# Side-chain swaps in a minibinder against a HutD family protein

The starting design was a 65-residue minibinder with three helices, modelled against a HutD family protein.

Target sequence: MQALPVVRYADLSAQPWKNGKGVSRTVLSDSDARGAWSWKVSVAEISQAQPYSQYPGIQRIQVALGPGEIDLNIGGQAHRLHAGEQVAFAGEDEVSVAPLGTGFLALNLMFVGEKWEAKVSTIGAASLRATSGEGKILVAQDEYCRADGEPLARLDALIVPAESQVTTAGHFYLVAFTPLAKVSDSEA

Starting design: SEHIRRVIRRYLRPGRRSDDKGMRRFQIQAIKVAVRQAGRRHGVPVSETRRVLRALERYFAKLLA

The two are predicted to dock like this:
């Protein structure tokens, strides 16, 4: 009785964009039956330069996964991201992107800024615990990752529910959410 | 399936959990992933796993209302 839930990257459904310039795979979200969500973790394959759609009220964190680099222009400011680097921006910002090679992947965290505080960080080998007020998702950076001795493939996502713990080997992106206490206390 | 039922019992145990609505939504997604994982691991037909997930969705919708 111990295996924490794992979303296998290889099992995810690819959703081609209507413009043909990329594909998205939703790793996990809190979508309800009508498709409404307040946070979403996804992996995008970005094949061509393009503007991003705007999402008022949504905060975004994008991590470059490679291969190669991506240029982003955020509100007129240029950023170049190498693999492992990240940028945060508001969903209402004007953003355009240009991958500098083929097969470029990005990890995306999108969340309602009024409801959540969220971040993406990196961890190596660790003993890691989620408290009752935390949501944690560990995304494997390569095929050498393990969770409690169980192997993970690159971009497999381990879910660490509240009051659970895990011992990891290898390197992960740690996606962490905390609900904003004011919203949770007064609106519930 | 016995395997899926065991996962559901483990994650739906009464007792300590966050009263925060957002954190309940996170936990619900974890349960759904755990059910899918158990189904794949133990060769449960995809249609049966889907049926269980739909039933869980209805149950969770009542819980979050």
């Amino acid at each position: 009785m111990q295996a924490l839930p794992v979303v296998r990257y290889a099992d995810l459904s690819a959703q081609p964009w209507k413009n043909g310039k990329g594909v998205s795979r939703t790793v996990l979200s809190d979508s309800d039956a009508r498709g409404a969500w307040s946070w979403k973790v996804s992996v995008a394959e970005i094949s061509q330069a393009q503007p991003y759609s705007q999402y008022p009220g949504i905060q975004r964190i994008q991590v470059a996964l490679g291969p190669g680099e991506i240029d982003l222009n955020i509100g007129g400011q240029a950023h170049r991201l190498h693999a492992g680097e990240q940028v945060a921006f508001a969903g209402e910002d004007e953003v355009s992107v240009a991958p500098l090679g083929t097969g470029f992947l990005a990890l995306n965290l999108m969340f309602v800024g009024e409801k959540w505080e969220a971040k993406v960080s990196t961890i190596g080998a660790a003993s890691l615990r989620a408290t009752s007020g935390e949501g944690k998702i560990l995304v494997a950076q390569d095929e050498y990752c393990r969770a409690d001795g169980e192997p993970l493939a690159r971009l497999d996502a381990l879910i660490v529910p509240a009051e659970s713990q895990v011992t990891t080997a290898g390197h992960f992106y740690l996606v962490a959410f905390t609900p904003l206490a004011k919203v949770s206390d007064s609106e519930a | 399936s016995e395997h899926i039922r065991r996962v559901i019992r483990r994650y739906l145990r009464p007792g300590r959990r966050s009263d925060d609505k957002g954190m309940r939504r996170f936990q619900i997604q974890a349960i759904k992933v755990a059910v899918r994982q158990a189904g794949r691991r133990h060769g449960v037909p995809v249609s049966e796993t889907r049926r269980v997930l739909r039933a869980l969705e209805r149950y969770f919708a009542k819980l979050l209302a």

All structures and outcomes here were computed by structure prediction and may not reflect real binding.

The binder's second helix supplied most of the interface. Its F26 sat among target W39, G135, I137, I159 and F177, and its M23 lay against target W116, G133, E134 and P179. Further along, binder V33, A34 and Q37 followed the target's N-terminal stretch, while binder R25 and R40 formed salt bridges with target D30 and D11. From the first helix, Y11 and R16 reached target P5 and E163.

## 1. H3F and S18I

Together, H3F and S18I were predicted to make the binder bind better. In the binder's loop, S18 had only grazed target S132, whereas isoleucine rested against S132 and A162, plausibly burying more surface. Position 3 had no stable contact before or after. Binder Q27 gained a hydrogen bond to the backbone of target A162, although R25 lost its salt bridge. This mutant became the working design.

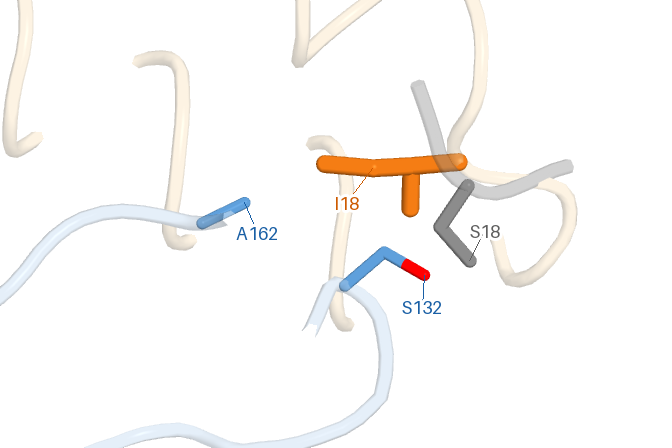
S18I beside target S132 and A162, with the old side chain gray, the new one orange and target residues blue. Dashes in these pictures mark polar contacts in a single prediction; some don't hold up in repeat predictions, and the text doesn't count them.

## 2. Q27F and A34L

The predicted affinity with Q27F and A34L fell far below that of the working design. Phenylalanine lay against target P161 and A162 but could not replace the glutamine's hydrogen bond. Leucine, like alanine, met target P5. The binder shifted and its Y11, P14 and Q37 lost contacts, suggesting that one or both larger side chains fitted poorly.

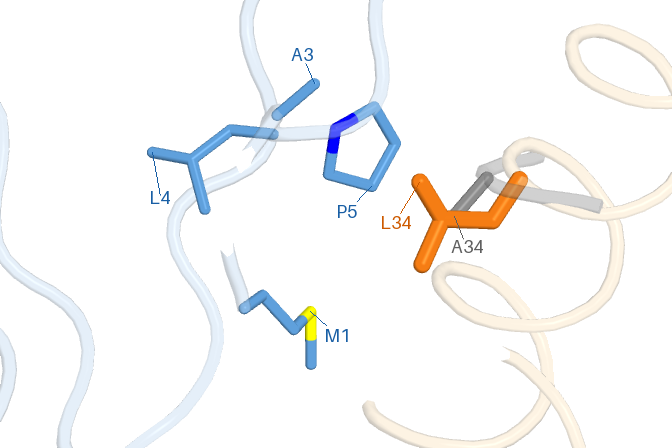
A34L near target M1, A3, L4 and P5.

## 3. I18V and Q37V

The mutant bearing I18V and Q37V was expected to stick far less well. Binder Q37 had hydrogen-bonded to the backbone of target L4 and V6, which valine's side chain cannot do. The shorter residue at 18 also lost its hold on target S132 and A162. Either loss could have contributed.

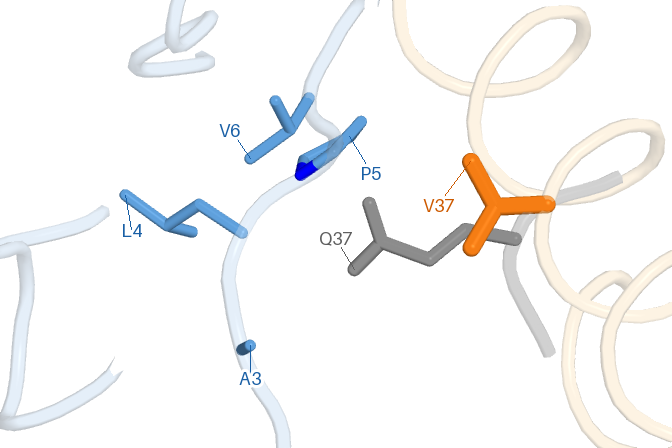
Q37V near target A3, L4, P5 and V6.

## 4. Y11M and A34V

Y11M with A34V made predicted binding far worse. Binder Y11 had rested on target P161, and A34 on target P5. The mutant could not be placed reliably, so its contacts were unknown. Removing a ring from one proline and adding a branched side chain beside another were both plausible causes.

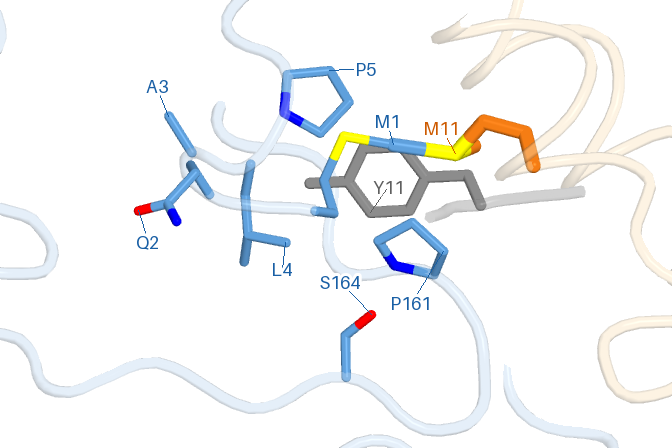
Y11M near target residues including P5, P161 and S164.

## 5. P14I

The computed affinity with P14I exceeded that of the working design, and the swap was kept. Both residues touched target A162 and E163, so no new partner explained the gain. Isoleucine may have covered that surface better, or steadied the binder's first helix by restoring the backbone NH that proline lacks.

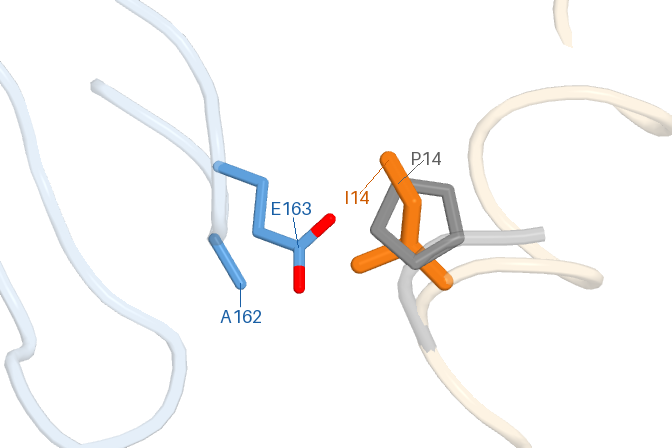
P14I beside target A162 and E163.

## 6. I18M and P45D

With I18M and P45D, the binder was predicted to stick less well. Methionine kept isoleucine's contact with target A162 and added S132, while binder loop position 45 stayed off the interface. The contacts did not explain the decline, though both swaps introduced more flexible residues.

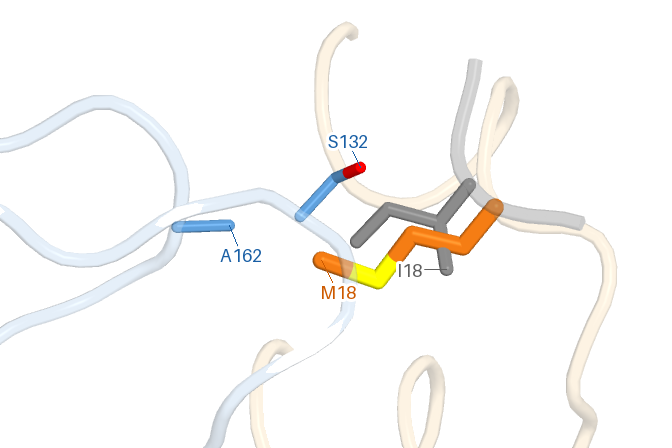
I18M beside target S132 and A162.

## 7. V7T and Y59K

V7T and Y59K improved predicted binding, and both were carried forward. Valine had only brushed target Q2; threonine, similar in size but polar, settled against it. Position 59, in the binder's third helix, made no stable contact either way.

Binder R10 gained a hydrogen bond to the backbone of target E163. Binder R40 gained one to the backbone of target V6, plus contact with R8, while binder Q37 lost its bond to target L4. This rearrangement may have mattered, but neither swap could be credited alone.

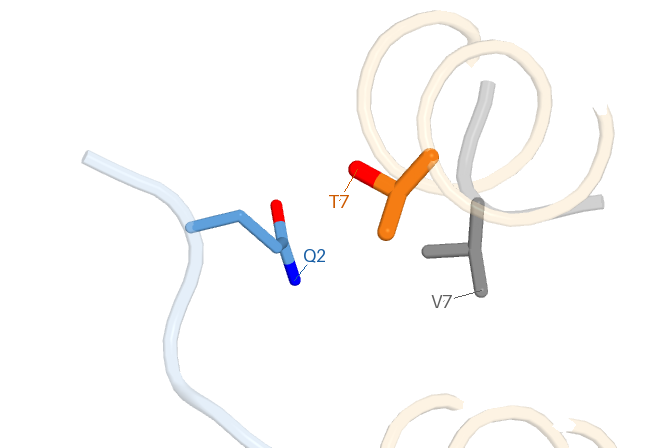
V7T beside target Q2.

## 8. G22D

The modelled affinity with G22D roughly equalled that of the working design, so glycine stayed. It had scarcely reached target W116. Aspartate leaned on that ring and formed a salt bridge with target K115, but also approached the negative charge of target D30. Attraction and repulsion may have cancelled.

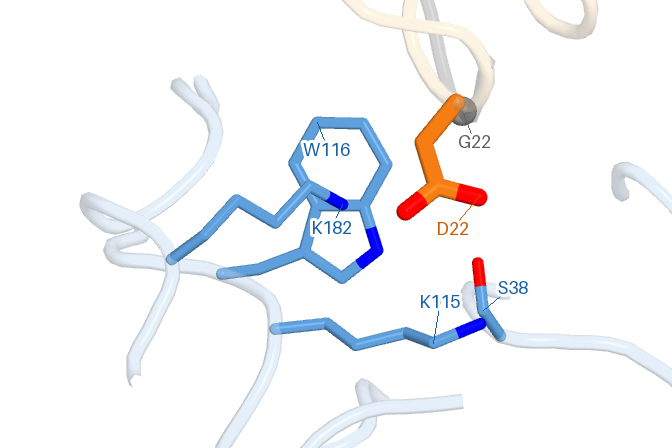
G22D near target S38, K115, W116 and K182.

## 9. Y11F and G22D

The binder carrying Y11F and G22D was expected to hold the target less well. Phenylalanine kept tyrosine's contact with target P161 and added P5, and aspartate again paired with target K115. However, binder R10 lost its hydrogen bond, and binder F26 lost contact with target F177. Since G22D alone had been about neutral, suspicion fell on removing the tyrosine hydroxyl.

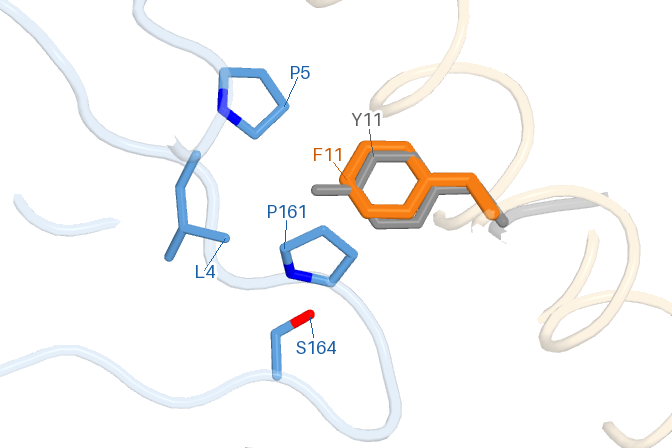
Y11F near target L4, P5, P161 and S164.

## 10. E57M

E57M weakened predicted binding. Neither residue at this third-helix position had stable contact with the target, yet binder R10 and R40 lost their hydrogen bonds to the target backbone, while binder Q37 regained its bond to target L4. The effect was presumably indirect, perhaps through how the binder's helices sat together.

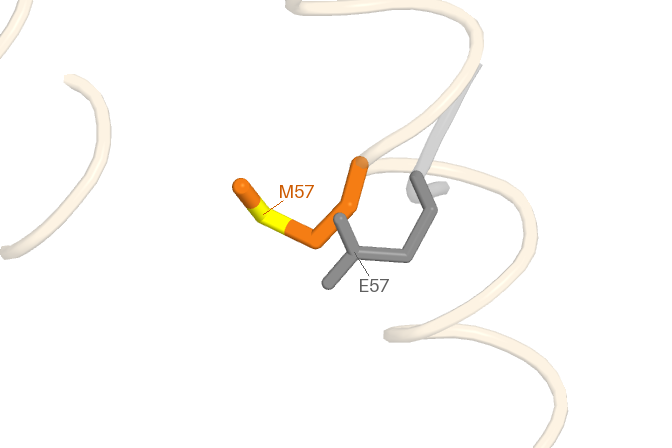
E57M, with no target residue close enough to draw.

## 11. Q29A and R40I

The predicted affinity with Q29A and R40I trailed that of the working design. Alanine only skimmed target L28 and S29, which glutamine had covered. Isoleucine gave up the arginine's salt bridge with target D11 and its hydrogen bond to target V6. Relief from the nearby positive charge of target R8 apparently did not compensate for these losses.

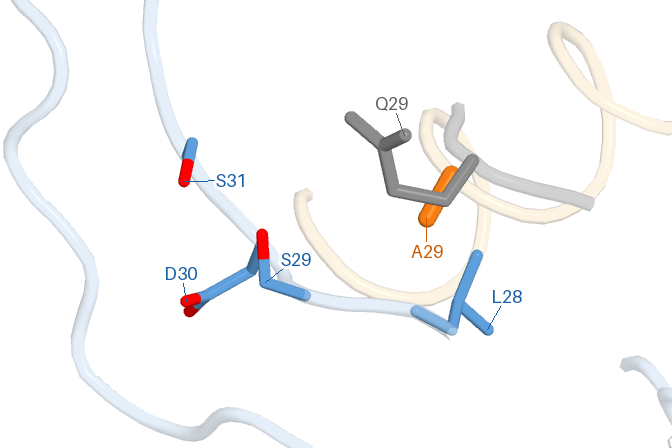
Q29A near target L28, S29, D30 and S31.

## 12. Y11F and I18M

The mutant with Y11F and I18M was modelled as sticking less well. Phenylalanine again touched target P5 as well as P161, and methionine met target A162, which isoleucine by now only grazed. Despite this added nonpolar contact, binder R40 let go of target V6 and R8, a possible reason for the decline.

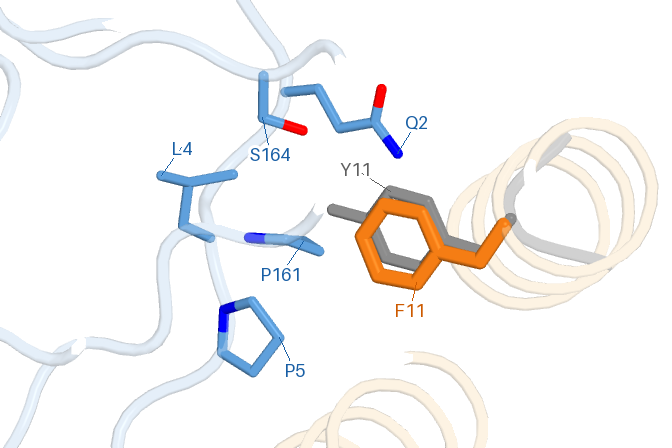
Y11F near target residues including P5, P161 and S164.

## 13. R25G

R25G made the binder bind worse in the prediction. Arginine had lain against target D30, and glycine left nothing to reach it. Binder R40 also lost target V6 and R8. Glycine favors helices poorly, so the swap may have loosened the main binding helix besides removing a contact.

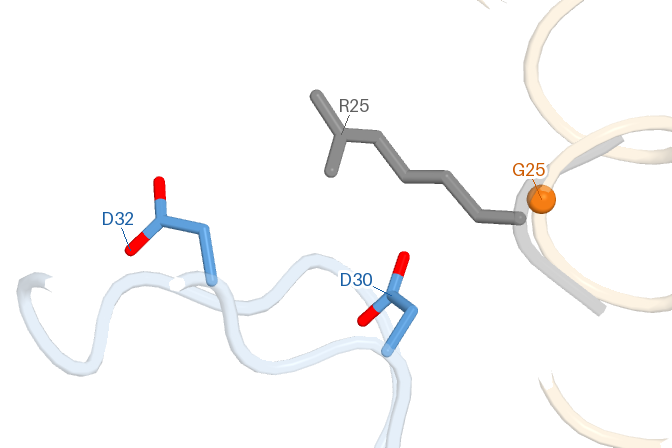
R25G near target D30 and D32.

## 14. Y11F and V35L

The expected affinity with Y11F and V35L was below that of the working design. Position 35, in the binder's second helix, had no stable target contact with either residue. Phenylalanine once more added target P5, and binder R40 again lost target V6 and R8. The repetition pointed toward Y11F without clearing V35L.

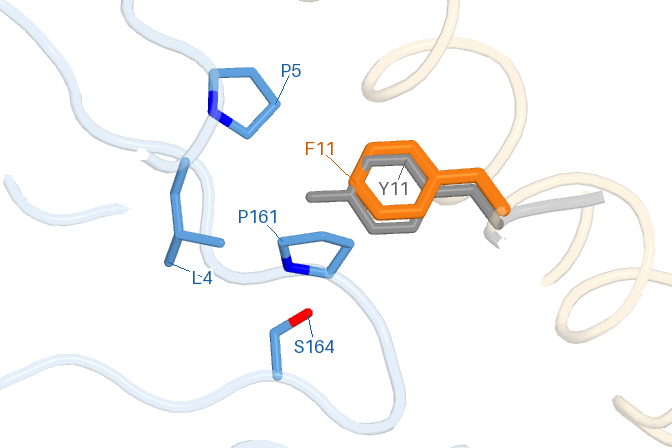
Y11F near target L4, P5, P161 and S164.

## 15. Y11F and R17N

Bearing Y11F and R17N, the binder was predicted to grip less well. Asparagine lost the arginine's marginal contact with target E163, and phenylalanine touched both prolines as before. Binder R10 and R40 lost their hydrogen bonds to the target backbone. Every mutant containing Y11F had fared worse, suggesting a role for the hydroxyl, though no bond from it to the target was seen.

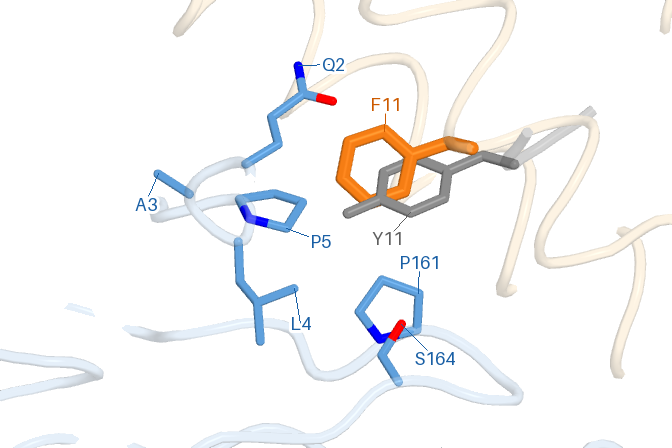
Y11F near target residues including L4, P5 and P161.

## 16. G22D and E57M

Combining G22D and E57M made computed binding far worse, a larger drop than either had caused alone. Aspartate formed salt bridges with target K115 and K182, while position 57 remained off the interface. Binder R10 and R40 lost the same bonds as with E57M alone. The contacts left the extra drop unexplained.

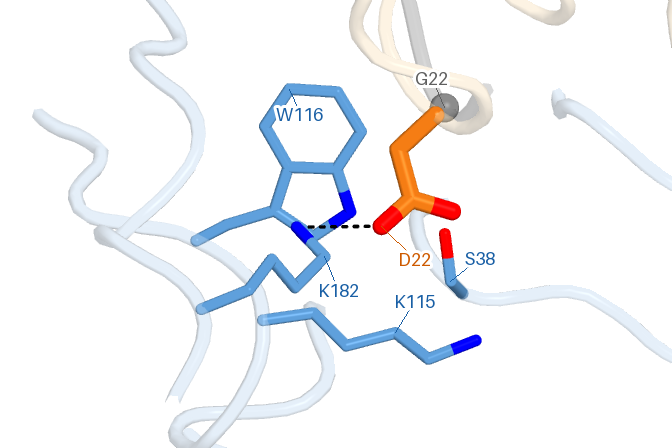
G22D near target S38, K115, W116 and K182.

## 17. I18E and A30I

The modelled affinity with I18E and A30I fell short of the working design's. Glutamate hydrogen-bonded to target S132 and the backbone of G133, and isoleucine added target I159 to alanine's contact with P161. However, binder R10, I14 and Q27 lost contacts with target A162 or E163. The extra bulk at 30 may have displaced that loop, or the new charge may have been costly to bury.

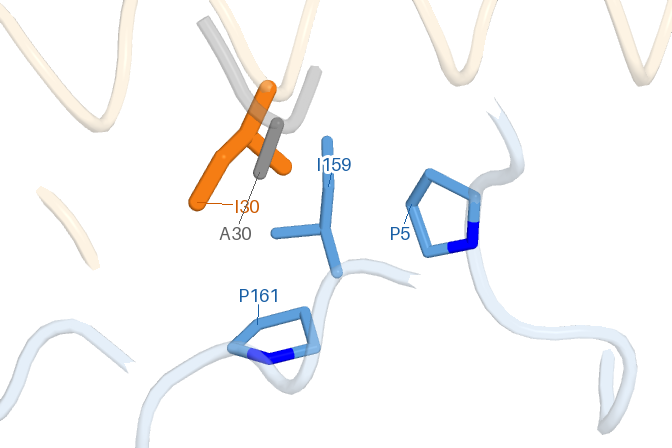
A30I near target P5, I159 and P161.

## 18. F26H and Q29R

The mutant bearing F26H and Q29R was expected to stick far less well, and no reliable bound arrangement emerged. Binder F26 had occupied a largely hydrophobic pocket, which would probably suit polar histidine poorly. Arginine also brought length and charge where glutamine had met target L28 and S29. The two effects could not be separated.

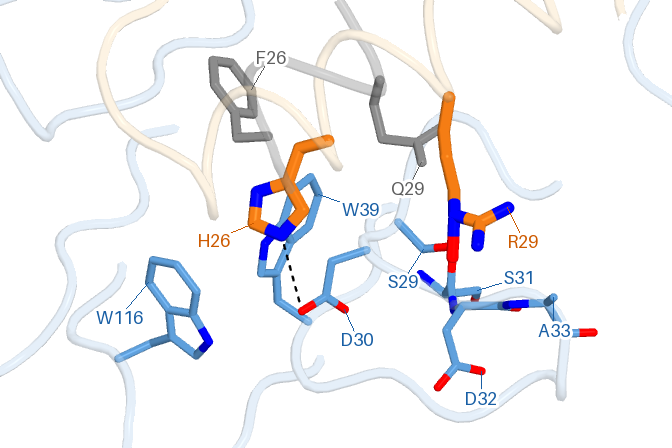
F26H and Q29R near target residues including S29, D30, W39 and W116.

## The resulting design

The best design came from mutant 7 and carried H3F, V7T, P14I, S18I and Y59K. It had a confidently modelled interface and was predicted to bind far better than the start. Its F3 now touched target Q2, and its second helix was unchanged in sequence.

Final design: SEFIRRTIRRYLRIGRRIDDKGMRRFQIQAIKVAVRQAGRRHGVPVSETRRVLRALERKFAKLLA

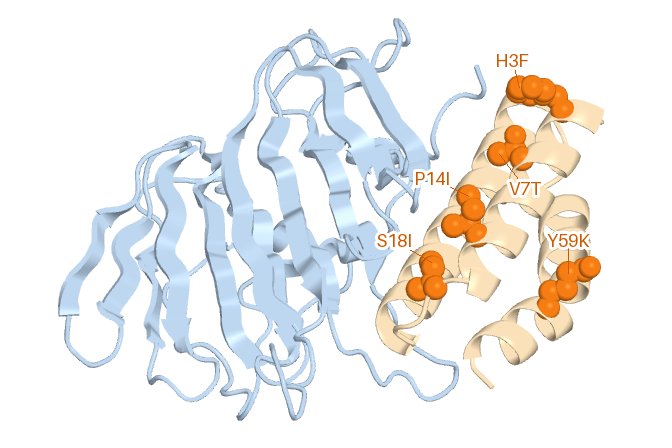
The whole final complex, with the target pale blue, the binder pale orange and side chains that differ from the start as orange spheres.

## What the target wants

The predictions favored a hydrophobic core on the binder's second helix: F26 in the pocket around target W39, I137, I159 and F177, M23 against target W116, and V33 against target P5 to V7. M23 and V33 were never varied. Small residues seemed to suit binder positions 30 and 34, facing target P161 and P5, although larger ones were tried only in paired swaps.

Around that core, the predictions favored long polar side chains. Binder R10, Q27, Q37 and R40 hydrogen-bonded to the target backbone, R40 also paired with target D11, and R25 and Q29 covered target L28 to D30. On the first helix, isoleucine at 14 was the only improvement shown by a single swap. Tyrosine at 11 appeared worth retaining, while T7 and I18 were supported only alongside other swaps.

The changes to avoid, by these predictions, were stripping those polar side chains, crowding the target prolines, putting glycine at binder position 25 and probably making position 26 polar. Added salt bridges at 22 brought no predicted gain, and even E57M, away from the interface, carried a cost. Loss of the R10 or R40 backbone bonds repeatedly accompanied weaker predicted binding, whatever contacts were gained nearby.